Fitting a minibinder to the flagellar protein FlgN

This site on FlgN, a betaproteobacterial flagellar protein, poses a problem of mixed chemistry. Greasy side chains lie among acids and bases on its helices, beside a loop with exposed backbone groups. A binder must cover the greasy parts without stranding polar groups away from water.

Target sequence: MPTQQRINDLTTYVAQWKAALAQLTEYRDTLLKINTKGVSLTDEAGNDLLQQRINTNDAAVLEHQRILIGMQSLLDRALSGENV

Starting binder, 93 residues: MDALEKFERLLKNYNVKKESKKKIKKIIKKLQKDAKEIKKKGGKDDYEKYQKLLWKNAKKIKKELLKSGVSESNADYLIDRFRAFQIDEFIDD

The two are predicted to dock like this:
């Protein structure tokens, strides 16, 4: 039987990962809008980084989704009485 | 939610000092006023002028983030987010 503290910690972690994922999703939406408008997102030297930023953000979204699925599974198992 | 509010919400995740947040807000408000003047006057090079304005202010914001103890890598990421929010708002107007 997991402790109430463990359950509370897992609940907090799930909430934190959901918030982080929401921030990355907002950034993805912004980058896609910029891309749709055909404008650049340049570094100071003038290199257009837009596609690189989209790709990096997409990878981060996928990673956060995987972690959240795993963390939600741990929470669900703990709530069912499993010692996680 | 406007670009300033989006950035302020994001900054809540990065222990930025209250004084620095106030300075950053002032920088962004002035930037947005200057950006409106660029659009109001019009011209083929509006986006190029805006990019120069944006980078000038991004450097000021990065300096304030570093003063608050934000790491170099986190400051660079936050500047990327700041610029994206502002560009999205500029091209939507």
């Amino acid at each position: 039987m997991p402790t109430q503290q463990r359950i509370n910690d897992l609940t907090t972690y799930v909430a934190q990962w959901k918030a982080a994922l929401a921030q990355l999703t907002e950034y993805r939406d912004t980058l896609l809008k910029i891309n749709t408008k055909g404008v650049s997102l340049t570094d100071e030297a003038g290199n257009d980084l837009l596609q690189q930023r989209i790709n990096t953000n997409d990878a981060a979204v996928l990673e956060h989704q995987r972690i959240l699925i795993g963390m939600q599974s741990l929470l669900d198992r703990a709530l069912s009485g499993e010692n996680v | 939610m406007d670009a300033l509010e989006k950035f302020e919400r994001l900054l809540k995740n990065y222990n930025v000092k209250k004084e620095s947040k106030k300075k950053i807000k002032k920088i962004i408000k002035k930037l947005q006023k200057d950006a409106k003047e660029i659009k109001k006057k019009g011209g083929k090079d509006d986006y190029e002028k805006y990019q120069k304005l944006l980078w000038k202010n991004a450097k000021k914001i990065k300096k304030e983030l570093l003063k608050s103890g934000v790491s170099e890598s986190n400051a660079d990421y936050l500047i990327d987010r700041f610029r994206a929010f502002q560009i999205d708002e500029f091209i939507d107007d």

All structures and binding effects here are computational predictions, with no experimental measurements behind them. Mutations are always in the binder, and FlgN residues are marked "target". Each variant is built on and compared with the current lead, initially the starting binder.

Problem: What happens to predicted affinity when R81->M is introduced? In helix 4, R81 hydrogen-bonds to target Q23, pairs with target E26 and rests against target Y27.

Solution: It rises, and this variant becomes the current lead. M81 gives up the polar bonds but lies against target Q23 and Y27, while binder Y77 and F85 gain packing. A flexible, nonpolar chain probably suits this spot because it buries no charge.

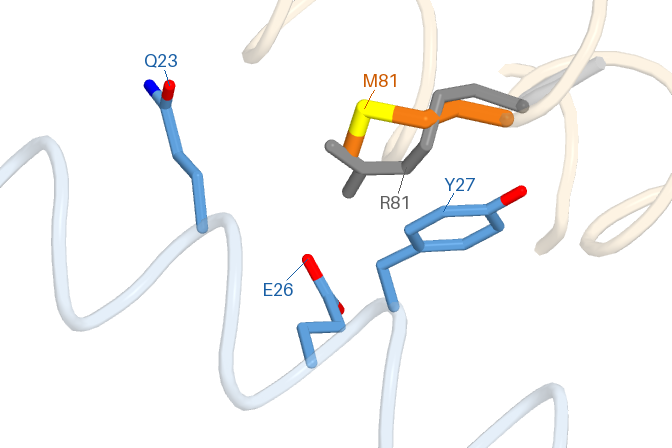
R81->M near target Q23, E26 and Y27, with the old side chain gray, the new one orange and target residues blue. In every panel, a dashed line is a polar contact in that particular model; the discussion ignores those that don't recur across predictions.

Problem: Is N13->L/R83->K/I87->L worth pursuing for binding? N13, in helix 1, touches target Q23. In helix 4, R83 hydrogen-bonds to the target T42 backbone and I87 meets target I34.

Solution: Not for binding; the prediction is about unchanged. L13 adds target A19 and A20, L87 keeps target I34, and K83 loses the backbone bond. Gains and losses may cancel.

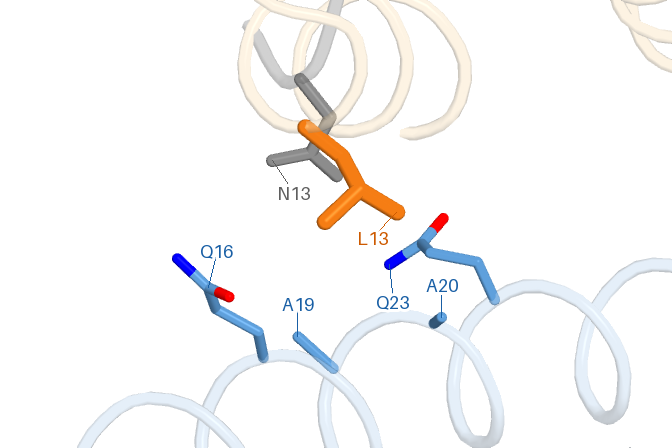
N13->L near target A19, A20 and Q23.

Problem: Would swapping the current lead for D80->K/F85->Y improve our hit? In helix 4, D80 forms a salt bridge with target R53, and F85 lies against target E26 and T30.

Solution: No, a predicted setback. Y85 hydrogen-bonds to target E26, but K80 and binder R83 now both sit near the positive target R53. Repulsion is a plausible cause.

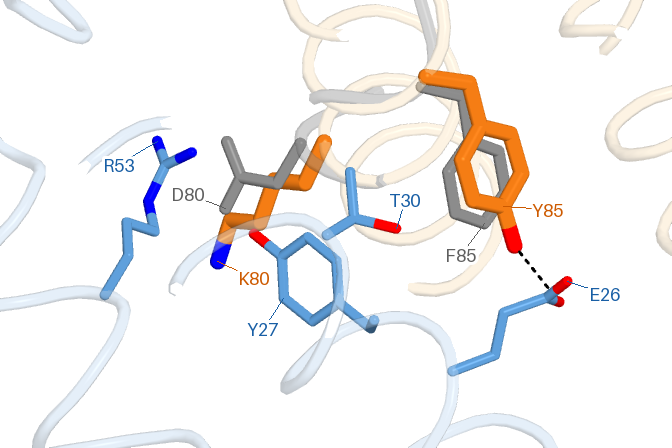
D80->K/F85->Y near target E26, T30 and R53.

Problem: Does Y47->A/F85->L/I91->V improve binding? Y47, in helix 3, covers target V39 and bonds to the target S40 backbone. F85 touches target E26 and T30, and I91, in helix 4, touches target K37 and V39.

Solution: No, a large predicted regression. No reliable bound arrangement emerges, so new contacts cannot be read. Shrinking three side chains together may remove too much packing.

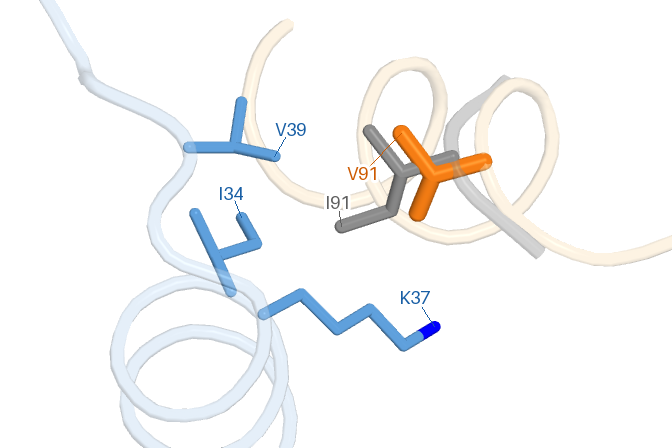
I91->V near target I34, K37 and V39.

Problem: What happens to predicted affinity with K59->L/D80->N/D92->Y? K59 in helix 3, D80 and the tail residue D92 form salt bridges with target E44, R53 and K37, respectively.

Solution: It falls sharply. L59 has no stable partner, N80 merely touches target R53, and Y92 lies against target K33 and K37, bonding to the former's backbone. These contacts apparently cannot replace the lost charge pairs.

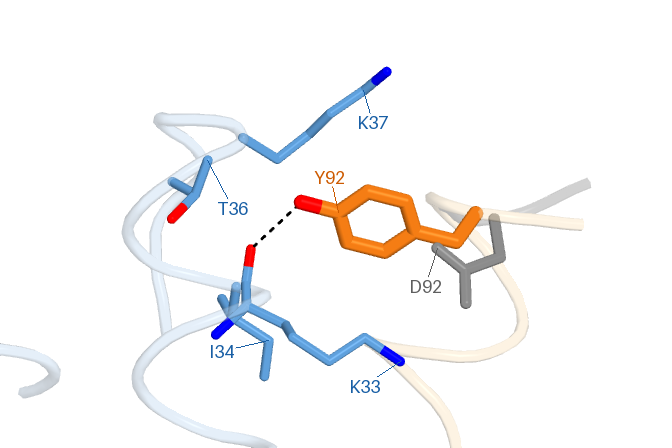
D92->Y near target K33 and K37.

Problem: Is Y77->L/F85->Y worth pursuing? Y77 rests on target L24 and Y27, and F85 on target E26 and T30.

Solution: Not for binding, which is predicted to stay level. L77 loses steady contact, while Y85 keeps the phenylalanine's partners. The ring at 77 seems dispensable, at least alongside Y85.

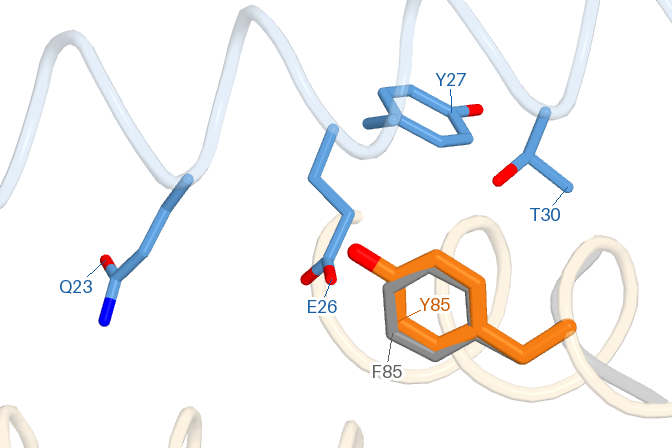
F85->Y near target E26 and T30.

Problem: Would switching to Q51->L/K59->R improve our hit? In helix 3, Q51 bonds to the target S40 backbone and K59 pairs with target E44.

Solution: No, a lateral change in the prediction. L51 only grazes target T42, while R59 preserves the salt bridge. The glutamine's bond probably contributes little.

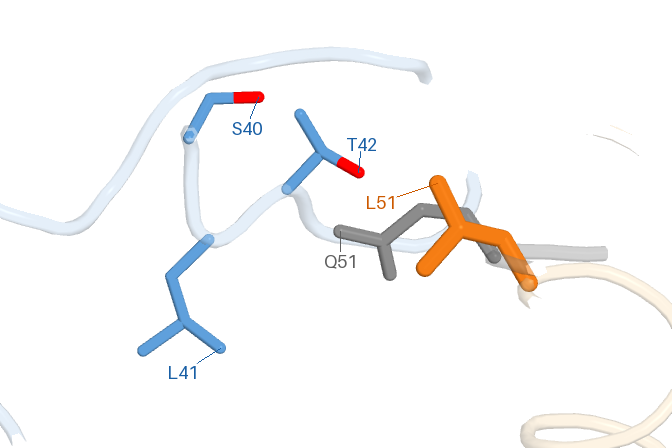
Q51->L near target S40 and T42.

Problem: Does Y77->F/M81->F improve binding? Both original residues touch target Y27, with Y77 also on target L24 and M81 on target Q23.

Solution: No, a predicted regression. F77 loses target Y27, while F81 keeps the methionine's partners. A rigid ring at 81 may fit less well, though neither mutation is tested alone.

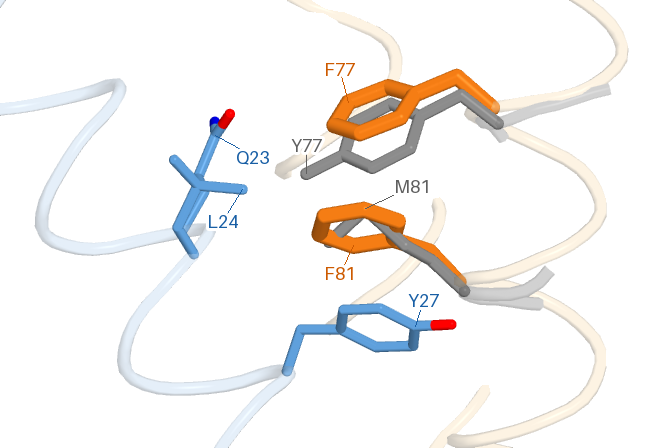
Y77->F/M81->F near target Q23, L24 and Y27.

Problem: How does predicted affinity respond to K6->L/W55->Q? K6, in helix 1, touches target E26 near the like-charged target K33. W55, in helix 3, bonds to the target T42 backbone and covers target D43 and E44.

Solution: It drops steeply. L6 still touches target E26, but Q55 holds only target E44, through packing and a hydrogen bond. Losing the broad ring against the loop is the likelier cause.

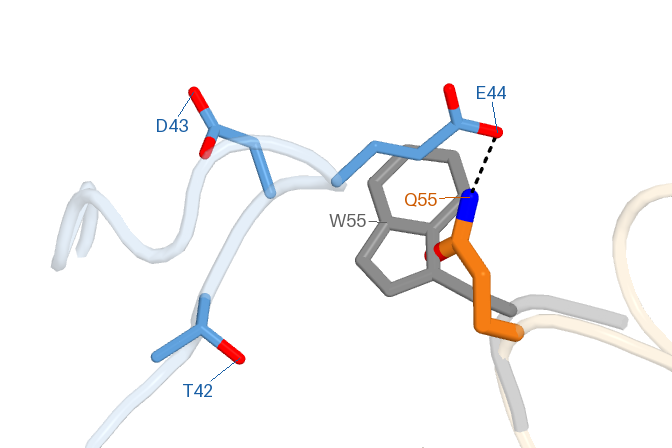
W55->Q near target T42, D43 and E44.

Problem: Is R83->L worth pursuing? R83 hydrogen-bonds to the target T42 backbone.

Solution: No, it is predicted to bind worse. L83 instead leans on target L41. Since the lysine variant loses the same bond without an overall penalty, the trouble may be a purely greasy side chain in polar surroundings.

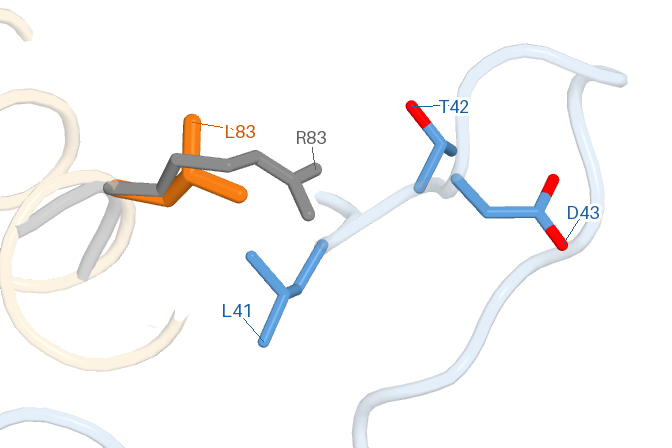
R83->L near target L41 and T42.

Problem: Would adopting E37->K/R83->E improve our hit? Binder E37, in helix 2, has no lasting target contact, and R83 bonds to the target T42 backbone.

Solution: Yes, a predicted improvement, and this becomes the current lead. E83 forms a salt bridge with target R53, binder Y77 gains a hydrogen bond to target N57, and binder K37 stays off the target. The new charge pair is the likely benefit, although it is not isolated.

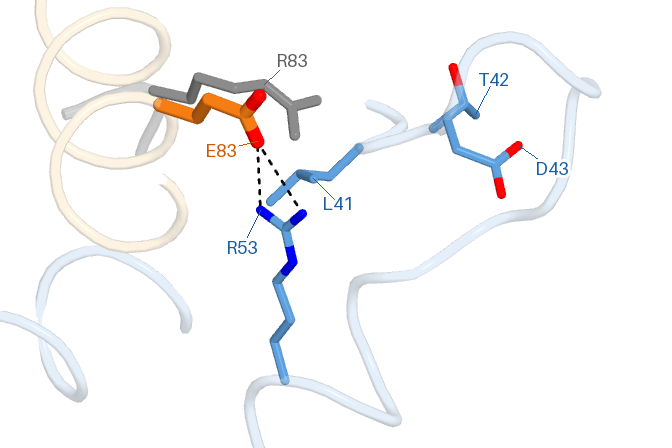
R83->E near target T42 and R53.

Problem: Does L10->I/A84->S improve binding? L10, in helix 1, touches target Q23, and A84, in helix 4, sits against target Y27.

Solution: No; predicted binding is neither better nor worse. Both replacements keep their partners, probably because size changes little.

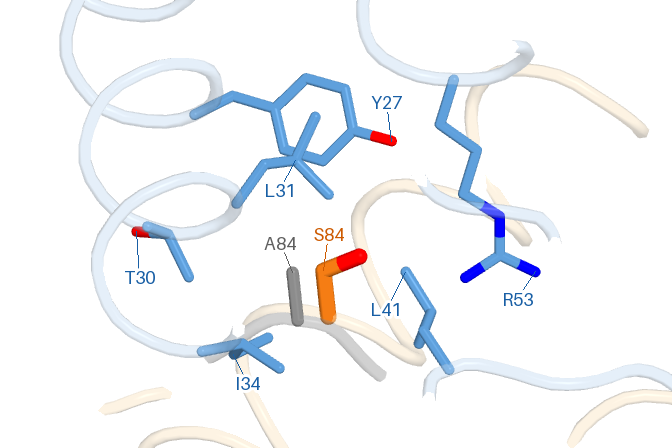
A84->S near target Y27, T30 and L31.

Problem: What happens to predicted affinity with W55->N? W55 spans target T42, D43 and E44 and bonds to the loop's backbone.

Solution: It falls. N55 makes no sustained contact, suggesting that a short amide cannot reach across the surface tryptophan covers.

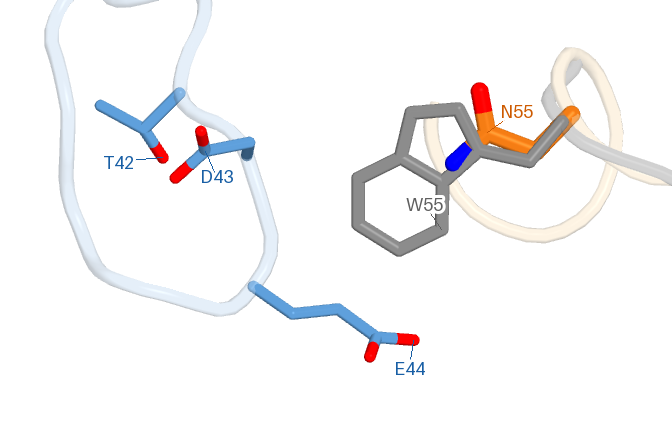
W55->N near target T42, D43 and E44.

Problem: Is K59->R worth pursuing by itself? K59 pairs with target E44.

Solution: Not for binding; the prediction holds steady. R59 makes the same salt bridge, so either base seems to serve.

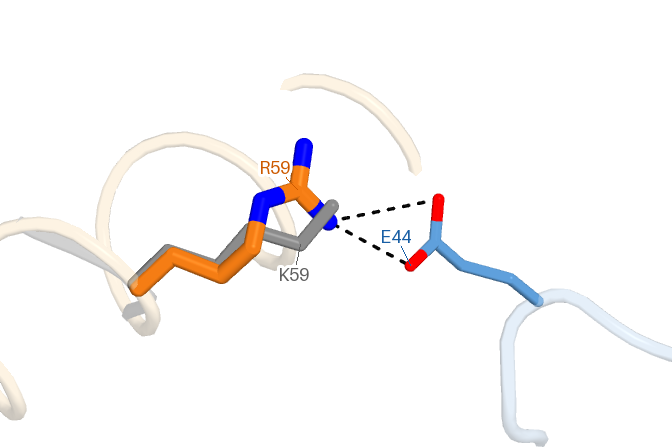
K59->R near target E44.

Problem: Would moving to F85->L improve our hit? F85 now rests on target T30.

Solution: No, a large predicted setback. L85 scarcely reaches target T30, and binder L10 loses target Q23. An aromatic ring probably fills this space in a way leucine cannot.

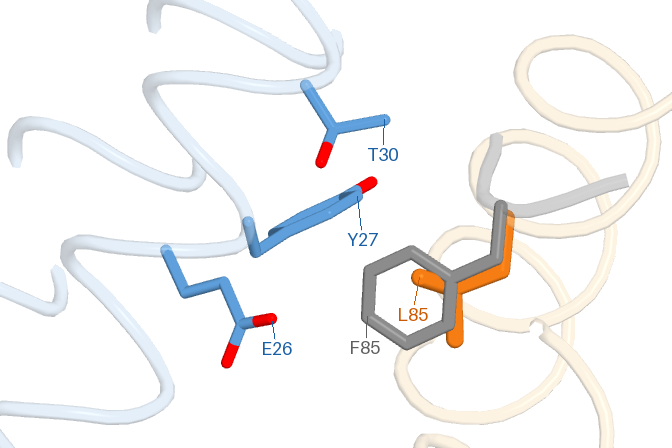
F85->L near target E26, Y27 and T30.

Problem: Does L10->A/Y14->F/F85->Y improve binding? L10 touches target Q23, Y14 in helix 1 has no steady target partner, and F85 meets target T30.

Solution: Yes, a predicted improvement, making this the current lead. A10 still touches target Q23, F14 remains uninvolved, and Y85 lies against target Y27 and T30 while hydrogen-bonding to target Q23. Earlier Y85 variants bring no gain, so the smaller A10 may be making room for it.

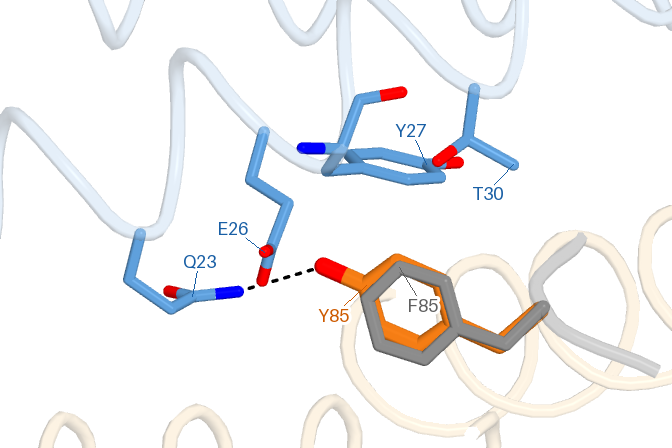
F85->Y near target Q23, Y27 and T30.

Problem: What happens to predicted affinity with W55->R/E83->R? W55 covers target D43 and E44 and bonds to the target T42 backbone, while E83 pairs with target R53.

Solution: It falls sharply. Both arginines bond to target T42 and R55 still touches the loop's acids, but the salt bridge from 83 disappears, as do the hydrogen bonds from binder Y77 and Y85. Losing the ring and the acid may both cost.

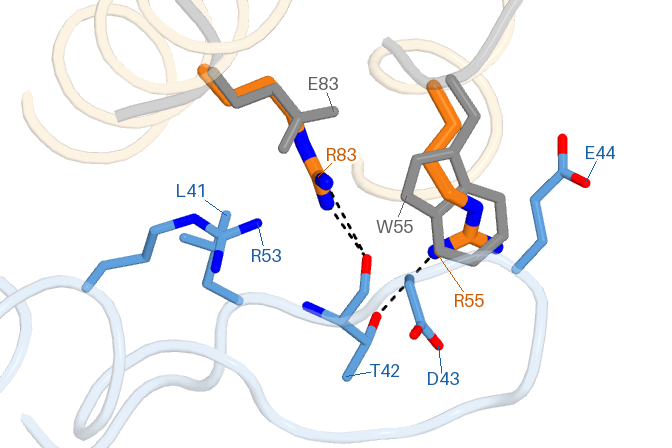
W55->R/E83->R near target T42, D43, E44 and R53.

Problem: Is D80->K alone worth pursuing? D80 packs against and pairs with target R53.

Solution: Not for binding, which is predicted to be about the same. K80 keeps the packing without the salt bridge. Binder E83, absent from the earlier K80 variant, may now satisfy target R53.

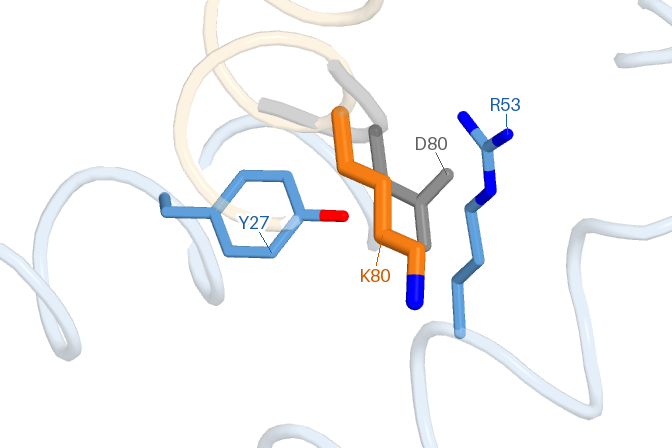
D80->K near target Y27 and R53.

The best design overall carries L10->A/Y14->F/E37->K/R81->M/R83->E/F85->Y. It is predicted to bind far better than the starting binder, with a confidently modelled interface.

Final sequence: MDALEKFERALKNFNVKKESKKKIKKIIKKLQKDAKKIKKKGGKDDYEKYQKLLWKNAKKIKKELLKSGVSESNADYLIDMFEAYQIDEFIDD

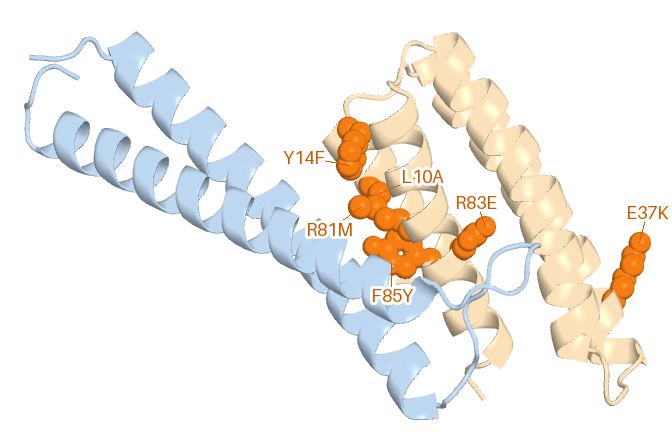
The final complex, with the target pale blue, the binder pale orange and side chains that differ from the start as orange spheres.

The predictions favor a binder anchored by helices 3 and 4. Against target Q23, Y27 and T30, they favor flexible, nonpolar methionine at 81 and an aromatic ring at 85, with tyrosine doing best in the company of A10 and F14. The target loop from T42 to E44 is best served by tryptophan at 55, with either lysine or arginine at 59. Target R53 appears to want a nearby acid, and with E83 present, D80 is replaceable. Y47, I91 and D92 are prudent to keep, though they are changed only in groups.

The predictions argue against leucine at 83 or 85, polar replacements for W55, bases at both 80 and 83, and removing several salt bridges at once.